The surface we are looking at belongs to a START-like domain-containing protein from Bacteroidota. The binder covers a set of strands bearing tryptophans and glutamines, an acid-rich loop, and one side of a neighboring helix, so aromatic, polar and charged groups all share the site.

The target sequence: MARKKFTLEYIINSSPAILFEFVTDPSSLAQWFADYCDAQEDDYIFGWNGQYQKAELLEILNDDYVKYRWLDSPEDEYFSFKVYKSEISFETVLEVTDFADQKEIKDVSNLWDKQIDDLRYAIGAS

The starting design, a helical minibinder of 76 residues: QDLEEEEREREERKKALKAEIWKAYRYFNLHIKDNPEFSEKFIEIFKEFLENKDKATEEELEEYAKEMKEILKEAQ

Predicted structure:
Amino acid sequence: MARKKFTLEYIINSSPAILFEFVTDPSSLAQWFADYCDAQEDDYIFGWNGQYQKAELLEILNDDYVKYRWLDSPEDEYFSFKVYKSEISFETVLEVTDFADQKEIKDVSNLWDKQIDDLRYAIGAS
Amino acid sequence: QDLEEEEREREERKKALKAEIWKAYRYFNLHIKDNPEFSEKFIEIFKEFLENKDKATEEELEEYAKEMKEILKEAQ
């Protein structure tokens, strides 16, 4: 029952600018996040196996973060990507924020782990 | 007023269930879709959800989510 916000961290072997492109540009998103992606202004559509889900771009700060909302989800929920270079390790960090039922967070985190592996392949990082 | 609050809460629970159903569908496409033992039934349930999502009760949405998650667990 309880919906929880959670954040995951990943190291991506790329520049922050390239990583940011891969979490914002439809043709780049279609290489890892979905089978299909298109956008017109703030209106995004993603597809898997011929089924489509719409999202809205809520907020974007170039080379910093982007926040999306699935249209069929609770109004106060979103998913987001934040990109930065660690001041300690100098590695590029991707922070993923999402919402899920408390008991589902492990399964949703495993989904993100797999999707981020696909992201690494798409941009040539490991 | 209490009835209006209960209706808003029910609608928010329905939205959360739809979100869970969509996450299960995305998980299926990443891990399971090429396994024919599980694919036909999973897809049938998801398509039924799509046809009924605007008029389904909270209880019907719970059943879709439950059935889909059970298939995903069996397919692990």
């Amino acid at each position: 029952m309880a919906r929880k916000k959670f954040t995951l961290e990943y190291i991506i072997n790329s520049s922050p600018a390239i990583l940011f492109e891969f979490v914002t540009d439809p043709s780049s998103l279609a290489q890892w996040f979905a089978d299909y992606c298109d956008a017109q202004e703030d209106d995004y559509i993603f597809g898997w196996n011929g089924q489509y889900q719409k999202a809205e771009l809520l907020e974007i700060l170039n080379d910093d973060y982007v926040k999306y909302r699935w249209l069929d989800s609770p109004e106060d929920e979103y998913f987001s990507f934040k990109v930065y270079k660690s001041e300690i390790s100098f590695e590029t960090v991707l922070e993923v924020t999402d919402f899920a039922d408390q008991k589902e967070i492990k399964d949703v985190s495993n989904l993100w782990d797999k999707q981020i592996d696909d992201l690494r392949y798409a941009i040539g990082a490991s | 007023q209490d009835l209006e609050e209960e209706e808003r809460e029910r609608e928010e629970r329905k939205k959360a269930l739809k979100a869970e159903i969509w996450k299960a569908y995305r998980y299926f496409n990443l891990h399971i879709k090429d396994n024919p033992e599980f694919s036909e039934k999973f897809i049938e349930i998801f398509k039924e959800f799509l046809e009924n999502k605007d008029k389904a009760t909270e209880e019907e949405l719970e059943e879709y989510a439950k059935e889909m998650k059970e298939i995903l667990k069996e397919a692990q």

The binder's first helix makes most of the contact. Its Trp22, Tyr25 and Arg26 lie across the target's Trp48, Gln51, Tyr52, Gln53 and Trp70, while its Lys23 forms a salt bridge with the target's Asp98.

Every structure and every effect on binding here comes from a computer model's assessment of the interface, and none is measured. Each round mutates the best design so far, which we call the incumbent, and is judged against it.

## Round 1: E20Q

Glu20, in the binder's first helix, forms a salt bridge with the target's Arg3 but also sits near its negatively charged Asp101. Changing it to glutamine is computed to be neutral, and we keep the starting design. Gln20 gives up both relationships and rests against the target's Glu104. Perhaps the lost attraction and the relieved repulsion cancel.

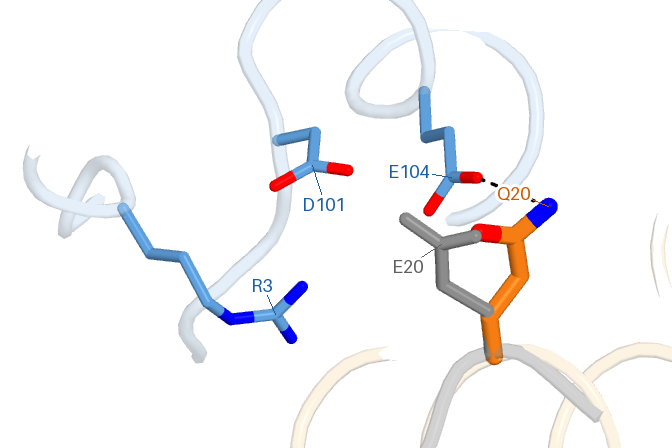
E20Q, with the old side chain in gray, the new one in orange, and the target's Arg3, Asp101 and Glu104 in blue. Only one of the repeated predictions is pictured each time, with dashes for its possible hydrogen bonds; the text counts only contacts that most of the models share.

## Round 2: F28W

Farther along that helix, Phe28 has no lasting contact with the target. Tryptophan in its place is computed to be favorable, so F28W enters the incumbent. Trp28 reaches Asn49 in a target loop, while the binder's Glu20 gains contact with target Asp101 and its Tyr27 leaves target Leu111. The larger ring plausibly spans a gap that phenylalanine cannot.

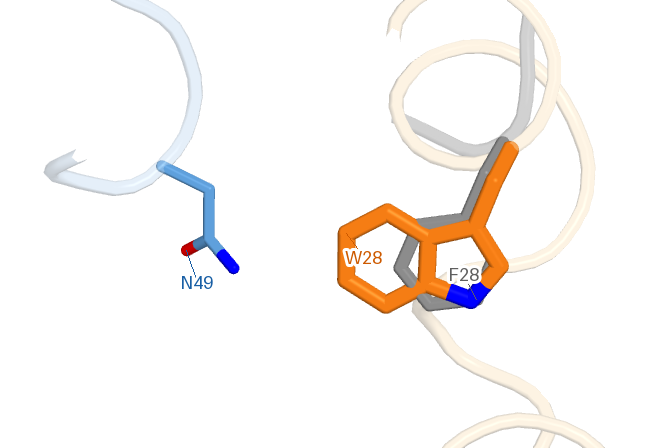
F28W beside the target's Asn49.

## Round 3: F46W

Now we make the same substitution in the binder's second helix, where Phe46 lies against the target's Gln51. The mutation is computed to be unfavorable and is dropped. Trp46 still meets Gln51, but contacts shift along the first helix, where Leu30 loses the target's Lys114. The added bulk may alter how the binder sits without finding a new partner of its own.

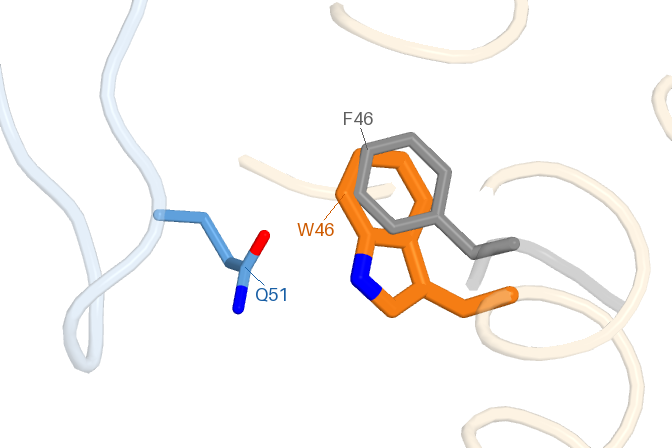
F46W beside the target's Gln51.

## Round 4: L30A

Leu30, late in the binder's first helix, leans on the target's Lys114. Trimming it to alanine is computed to be favorable, and the incumbent becomes F28W+L30A.

Ala30 only grazes the target's Leu111 and Lys114. Elsewhere, the binder's Glu20, Lys23 and Tyr27 gain packing against target Arg3, Ala100 and Asp107, respectively, although its Arg26 loses a hydrogen bond to target Gln53. One reading is that a smaller side chain lets the whole helix settle more comfortably.

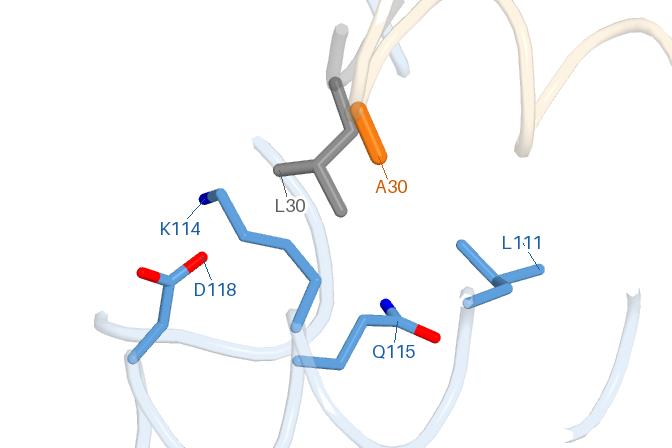
L30A with the target's Leu111, Lys114, Gln115 and Asp118.

## Round 5: A16F

Ala16, in the binder's first helix, touches the target's Arg3. Phenylalanine here is computed to be strongly unfavorable, so alanine stays. The ring contacts the target's Met1, Arg3 and Asp101, but the binder's Glu20 loses its packing against Arg3 and a hydrogen bond to the Asp101 backbone. The new contacts probably come at the price of crowding out a neighbor one turn away.

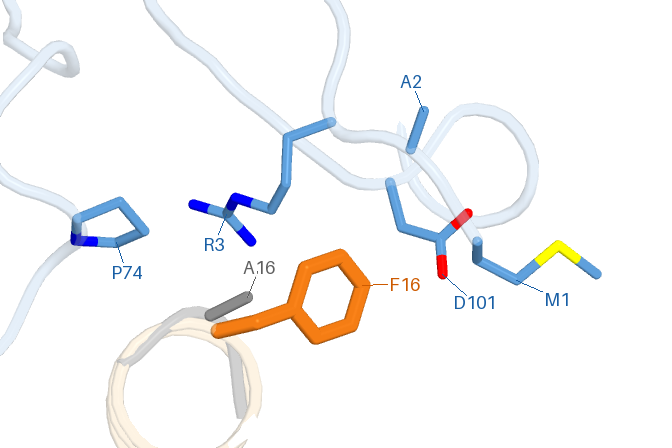
A16F among the target's Met1, Ala2, Arg3, Pro74 and Asp101.

## Round 6: L17I+W22I

Two first-helix residues become isoleucine: Leu17, which just brushes the target's Met1, and Trp22, which covers its Gln51, Tyr52 and Gln53. The pair is computed to be strongly unfavorable, and neither is kept. The binder can no longer be placed reliably, so we have no new contacts to read. Losing the broad tryptophan ring is a likely cause, but branched isoleucines also suit helices less well, and this round cannot separate the mutations.

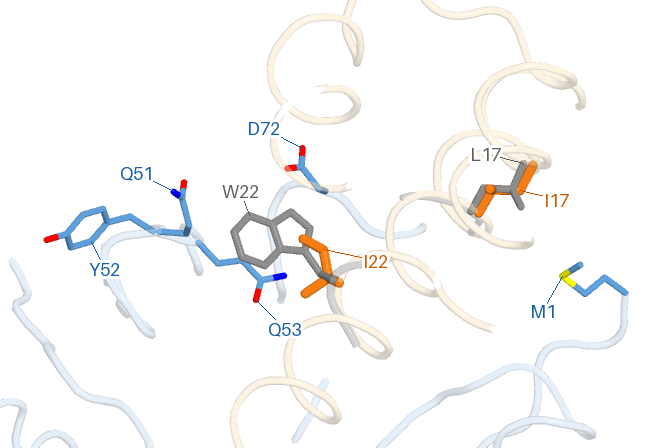
L17I+W22I laid onto the earlier design's pose, with the target's Met1, Gln51, Tyr52, Gln53 and Asp72.

## Round 7: K33I

Lys33 sits in a binder loop, without a regular partner on the target. With isoleucine there, computed binding is essentially unchanged, and the incumbent stands. Ile33 does reach the target's Asn49, but a hydrocarbon touching a polar residue at the rim apparently adds little.

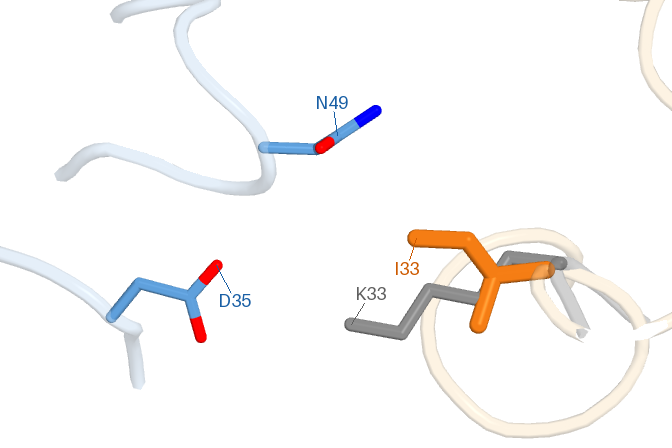
K33I with the target's Asp35 and Asn49.

## Round 8: R26Y

Back in the binder's first helix, Arg26 lies against the target's Trp48, Trp70 and Leu111. A change to tyrosine is computed to be strongly unfavorable, and we discard it.

Tyr26 keeps both tryptophan contacts and hydrogen-bonds to the target's Gln53, but no longer reaches Leu111. The binder's Trp22 also loses target Gln51, and its Lys23 loses a hydrogen bond to the backbone of target Phe99. Arginine can lay a positive charge against aromatic faces, and a rigid, neutral ring may sacrifice that attraction while disturbing its neighbors.

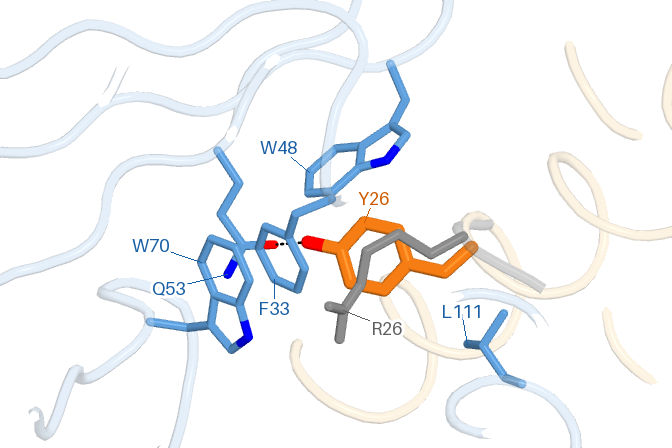
R26Y among the target's Phe33, Trp48, Gln53, Trp70 and Leu111.

## Round 9: K69E

From the binder's third helix, Lys69 makes a salt bridge with the target's Glu104. Reversing the charge with glutamate is computed to be neutral, and lysine remains. Glu69 now sits near two target acids, Glu104 and Asp107, so the contacts do not explain the lack of a penalty. Water may screen the charges here.

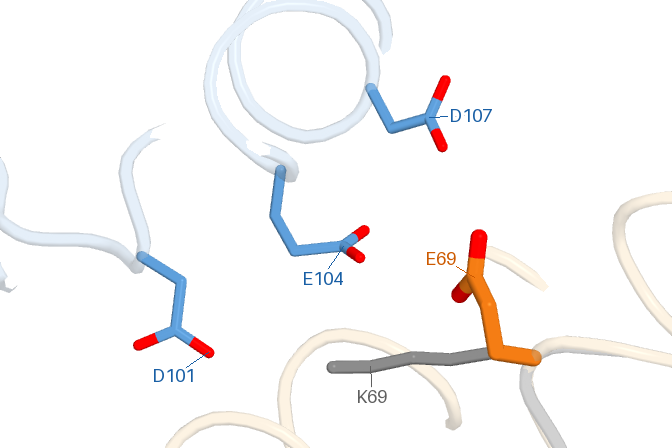
K69E with the target's Asp101, Glu104 and Asp107.

## Round 10: W28L

In the incumbent, Trp28 makes only light contact with the target's Asn49. Leucine at this position is computed to be unfavorable, so tryptophan is retained. Leu28 finds no consistent partner, and the binder's Lys23 loses target Ala100. Phenylalanine and leucine both fall short of Asn49, which suggests that reach matters here.

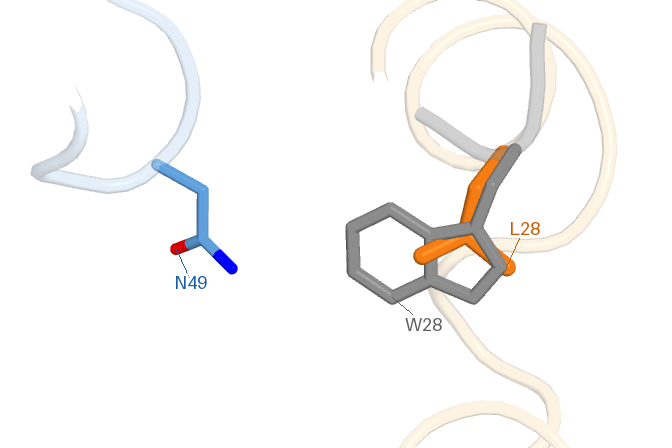
W28L beside the target's Asn49.

## Round 11: R26E

We return to the binder's Arg26, against target Trp48, Trp70 and Leu111, and substitute glutamate. This is computed to be strongly unfavorable and is not carried forward. No trustworthy arrangement of the complex emerges. A short, negative side chain is presumably a poor match for electron-rich tryptophan faces, in keeping with our reading of the tyrosine result.

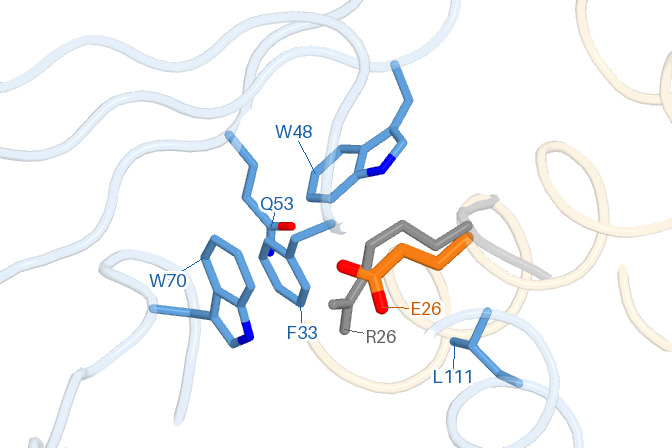
R26E laid onto the earlier design's pose, with the target's Phe33, Trp48, Gln53, Trp70 and Leu111.

## Round 12: W22Q

Here the binder's Trp22, spanning target Gln51, Tyr52 and Gln53, becomes glutamine. The effect is computed to be strongly unfavorable, and the incumbent holds. Gln22 hydrogen-bonds to Gln53 but leaves the other two residues uncovered. A hydrogen bond seems a poor exchange for a broad ring lying along the strand, which also supports our suspicion about W22I in round 6.

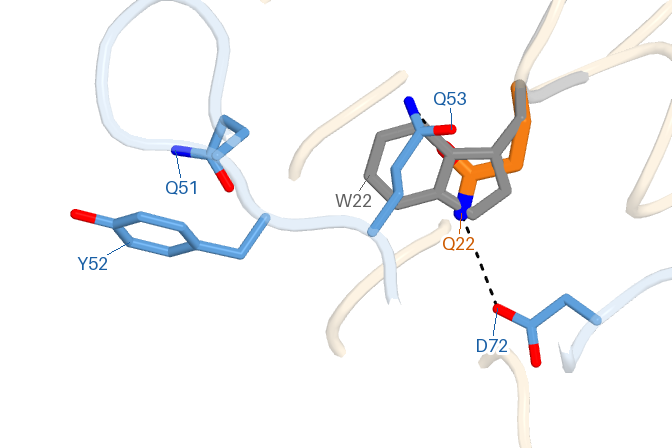
W22Q with the target's Gln51, Tyr52, Gln53 and Asp72.

## Round 13: E12S+R26E

The binder's Glu12, which skims target Pro74 from the first helix, becomes serine, while Arg26, on the target's tryptophans and Leu111, again becomes glutamate. Together they are computed to be strongly unfavorable, and both are dropped. The binder's placement is too uncertain to interpret. R26E alone behaves the same way, so we learn little about E12S beyond its failure to compensate.

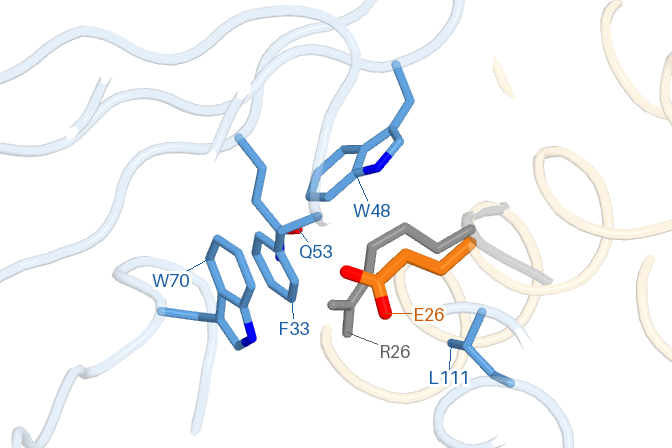
R26E from this variant, laid onto the earlier design's pose near the target's Phe33, Trp48, Gln53, Trp70 and Leu111.

## Round 14: K47R

Lys47, in the binder's second helix, has a glancing contact with the target's Gln51. Arginine is computed to make no real difference and is not adopted. It touches Gln51 just as faintly, so the same charge in the same marginal spot probably offers nothing new.

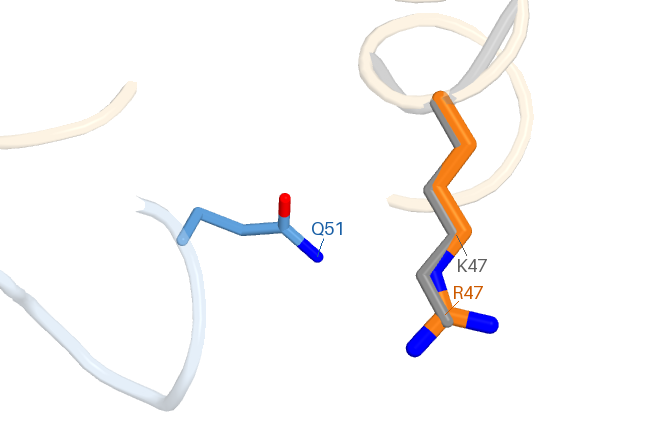
K47R beside the target's Gln51.

## Round 15: K53R

On the same helix, Lys53 forms a salt bridge with Asp72 in the target's acidic loop. The swap to arginine is computed to be neutral, leaving the incumbent in place. Arg53 preserves the bridge, suggesting that either positive side chain serves.

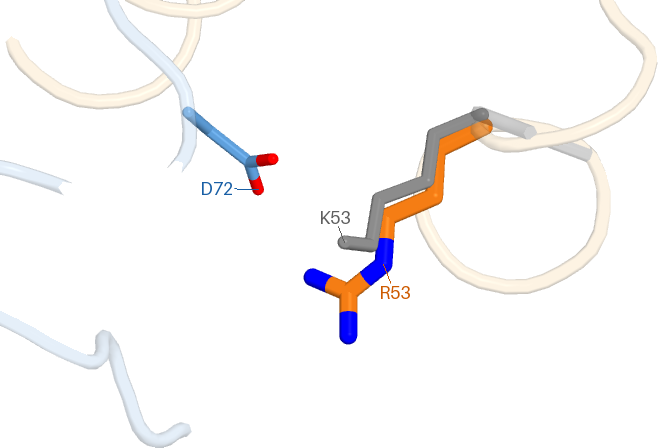
K53R beside the target's Asp72.

## Round 16: L50F

The binder's Leu50, also in the second helix, rests on target Gln51. Enlarging it to phenylalanine leaves predicted binding about level, and we keep leucine. Phe50 makes only slight contact with the target's Gln51 and Tyr52, so the ring seems to find little extra surface to cover.

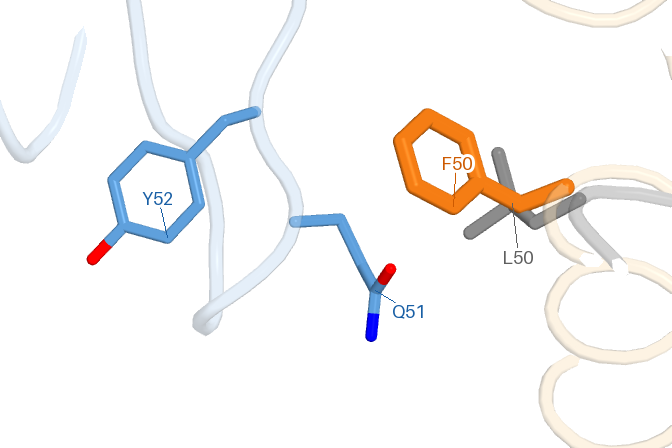
L50F with the target's Gln51 and Tyr52.

## Round 17: Y25F+Y27V

The binder's Tyr25 contacts target Trp48 and Gln51 and hydrogen-bonds to the Trp48 backbone, while its Tyr27 touches target Asp107. Changing them to phenylalanine and valine, respectively, is computed to be neutral, and both tyrosines stay.

Phe25 keeps the ring contacts without the hydrogen bond, Val27 meets target Leu111, and the binder's Leu50 loses Gln51. The hydrogen bond may be dispensable, though one mutation could be masking the other.

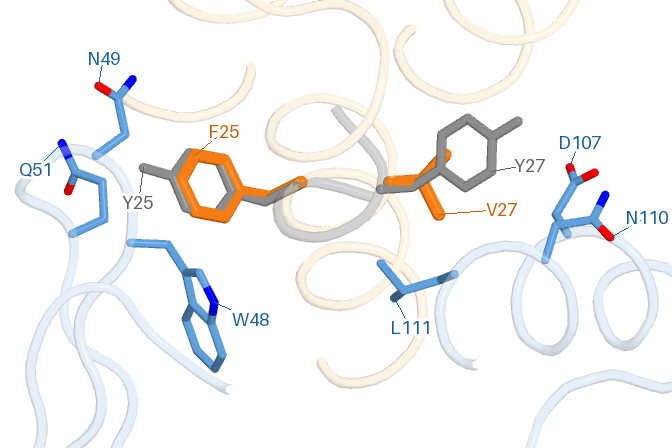
Y25F+Y27V with the target's Trp48, Asn49, Gln51, Asp107, Asn110 and Leu111.

## Round 18: K15R+H31F

In the binder's first helix, Lys15 lies along target Ser73 and Pro74 and forms a salt bridge with Glu75 in the same loop. At the helix's far end, His31 touches target Lys114. Replacing them with arginine and phenylalanine, respectively, is computed to be favorable, and both join the incumbent.

Arg15 keeps the loop contacts and adds packing against Glu75, despite nearing the target's Arg69. Phe31 spreads across the target's Asn110, Leu111 and Lys114, and the binder's Gln76 gains a hydrogen bond to target Asp107. Fuller packing at either site could explain the gain, so neither mutation gets the credit alone.

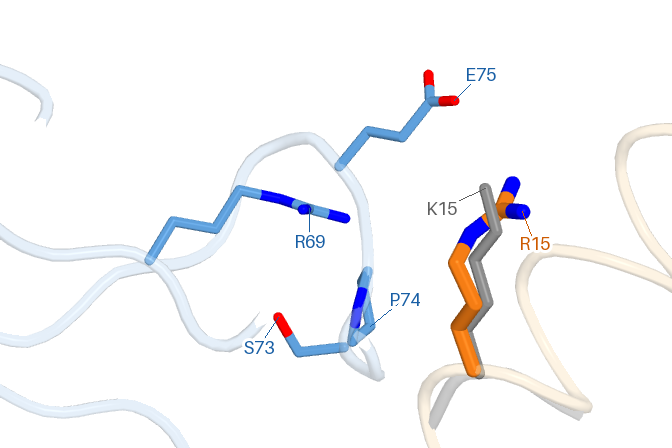
K15R with the target's Arg69, Ser73, Pro74 and Glu75.

## The resulting design

The best design overall carries K15R+F28W+L30A+H31F. It is computed to be far more favorable than the start, and its interface is predicted with confidence.

Its sequence: QDLEEEEREREERKRALKAEIWKAYRYWNAFIKDNPEFSEKFIEIFKEFLENKDKATEEELEEYAKEMKEILKEAQ

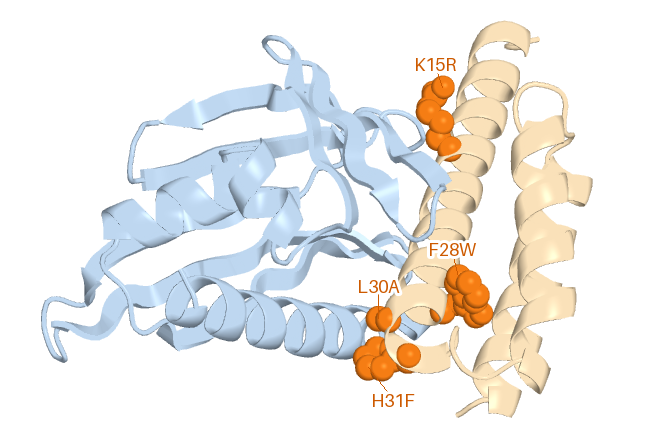
The whole final complex, with the target in pale blue, the binder in pale orange, and side chains that differ from the start as orange spheres.

So what does this target want? Above all, the predictions favor a broad tryptophan at binder position 22, covering target Gln51 through Gln53, and an arginine at 26, against target Trp48 and Trp70. Every replacement tried at either position carries a large predicted cost. The binder's Lys23 and an aromatic ring at 25 appear to support this core, although neither is ever removed.

Around that core, the predictions favor tryptophan at binder position 28 to reach target Asn49, small alanines at 16 and 30, and the binder's Arg15 and Phe31 taken together, facing the target's acidic loop and helix. They argue against bulky rings at binder position 16, enlarging its Phe46, and placing an acid at 26. Changes to the binder's outlying charged residues at 20, 33, 47, 53 and 69 do little for predicted binding, which seems to depend more on how well the first helix fits the surface.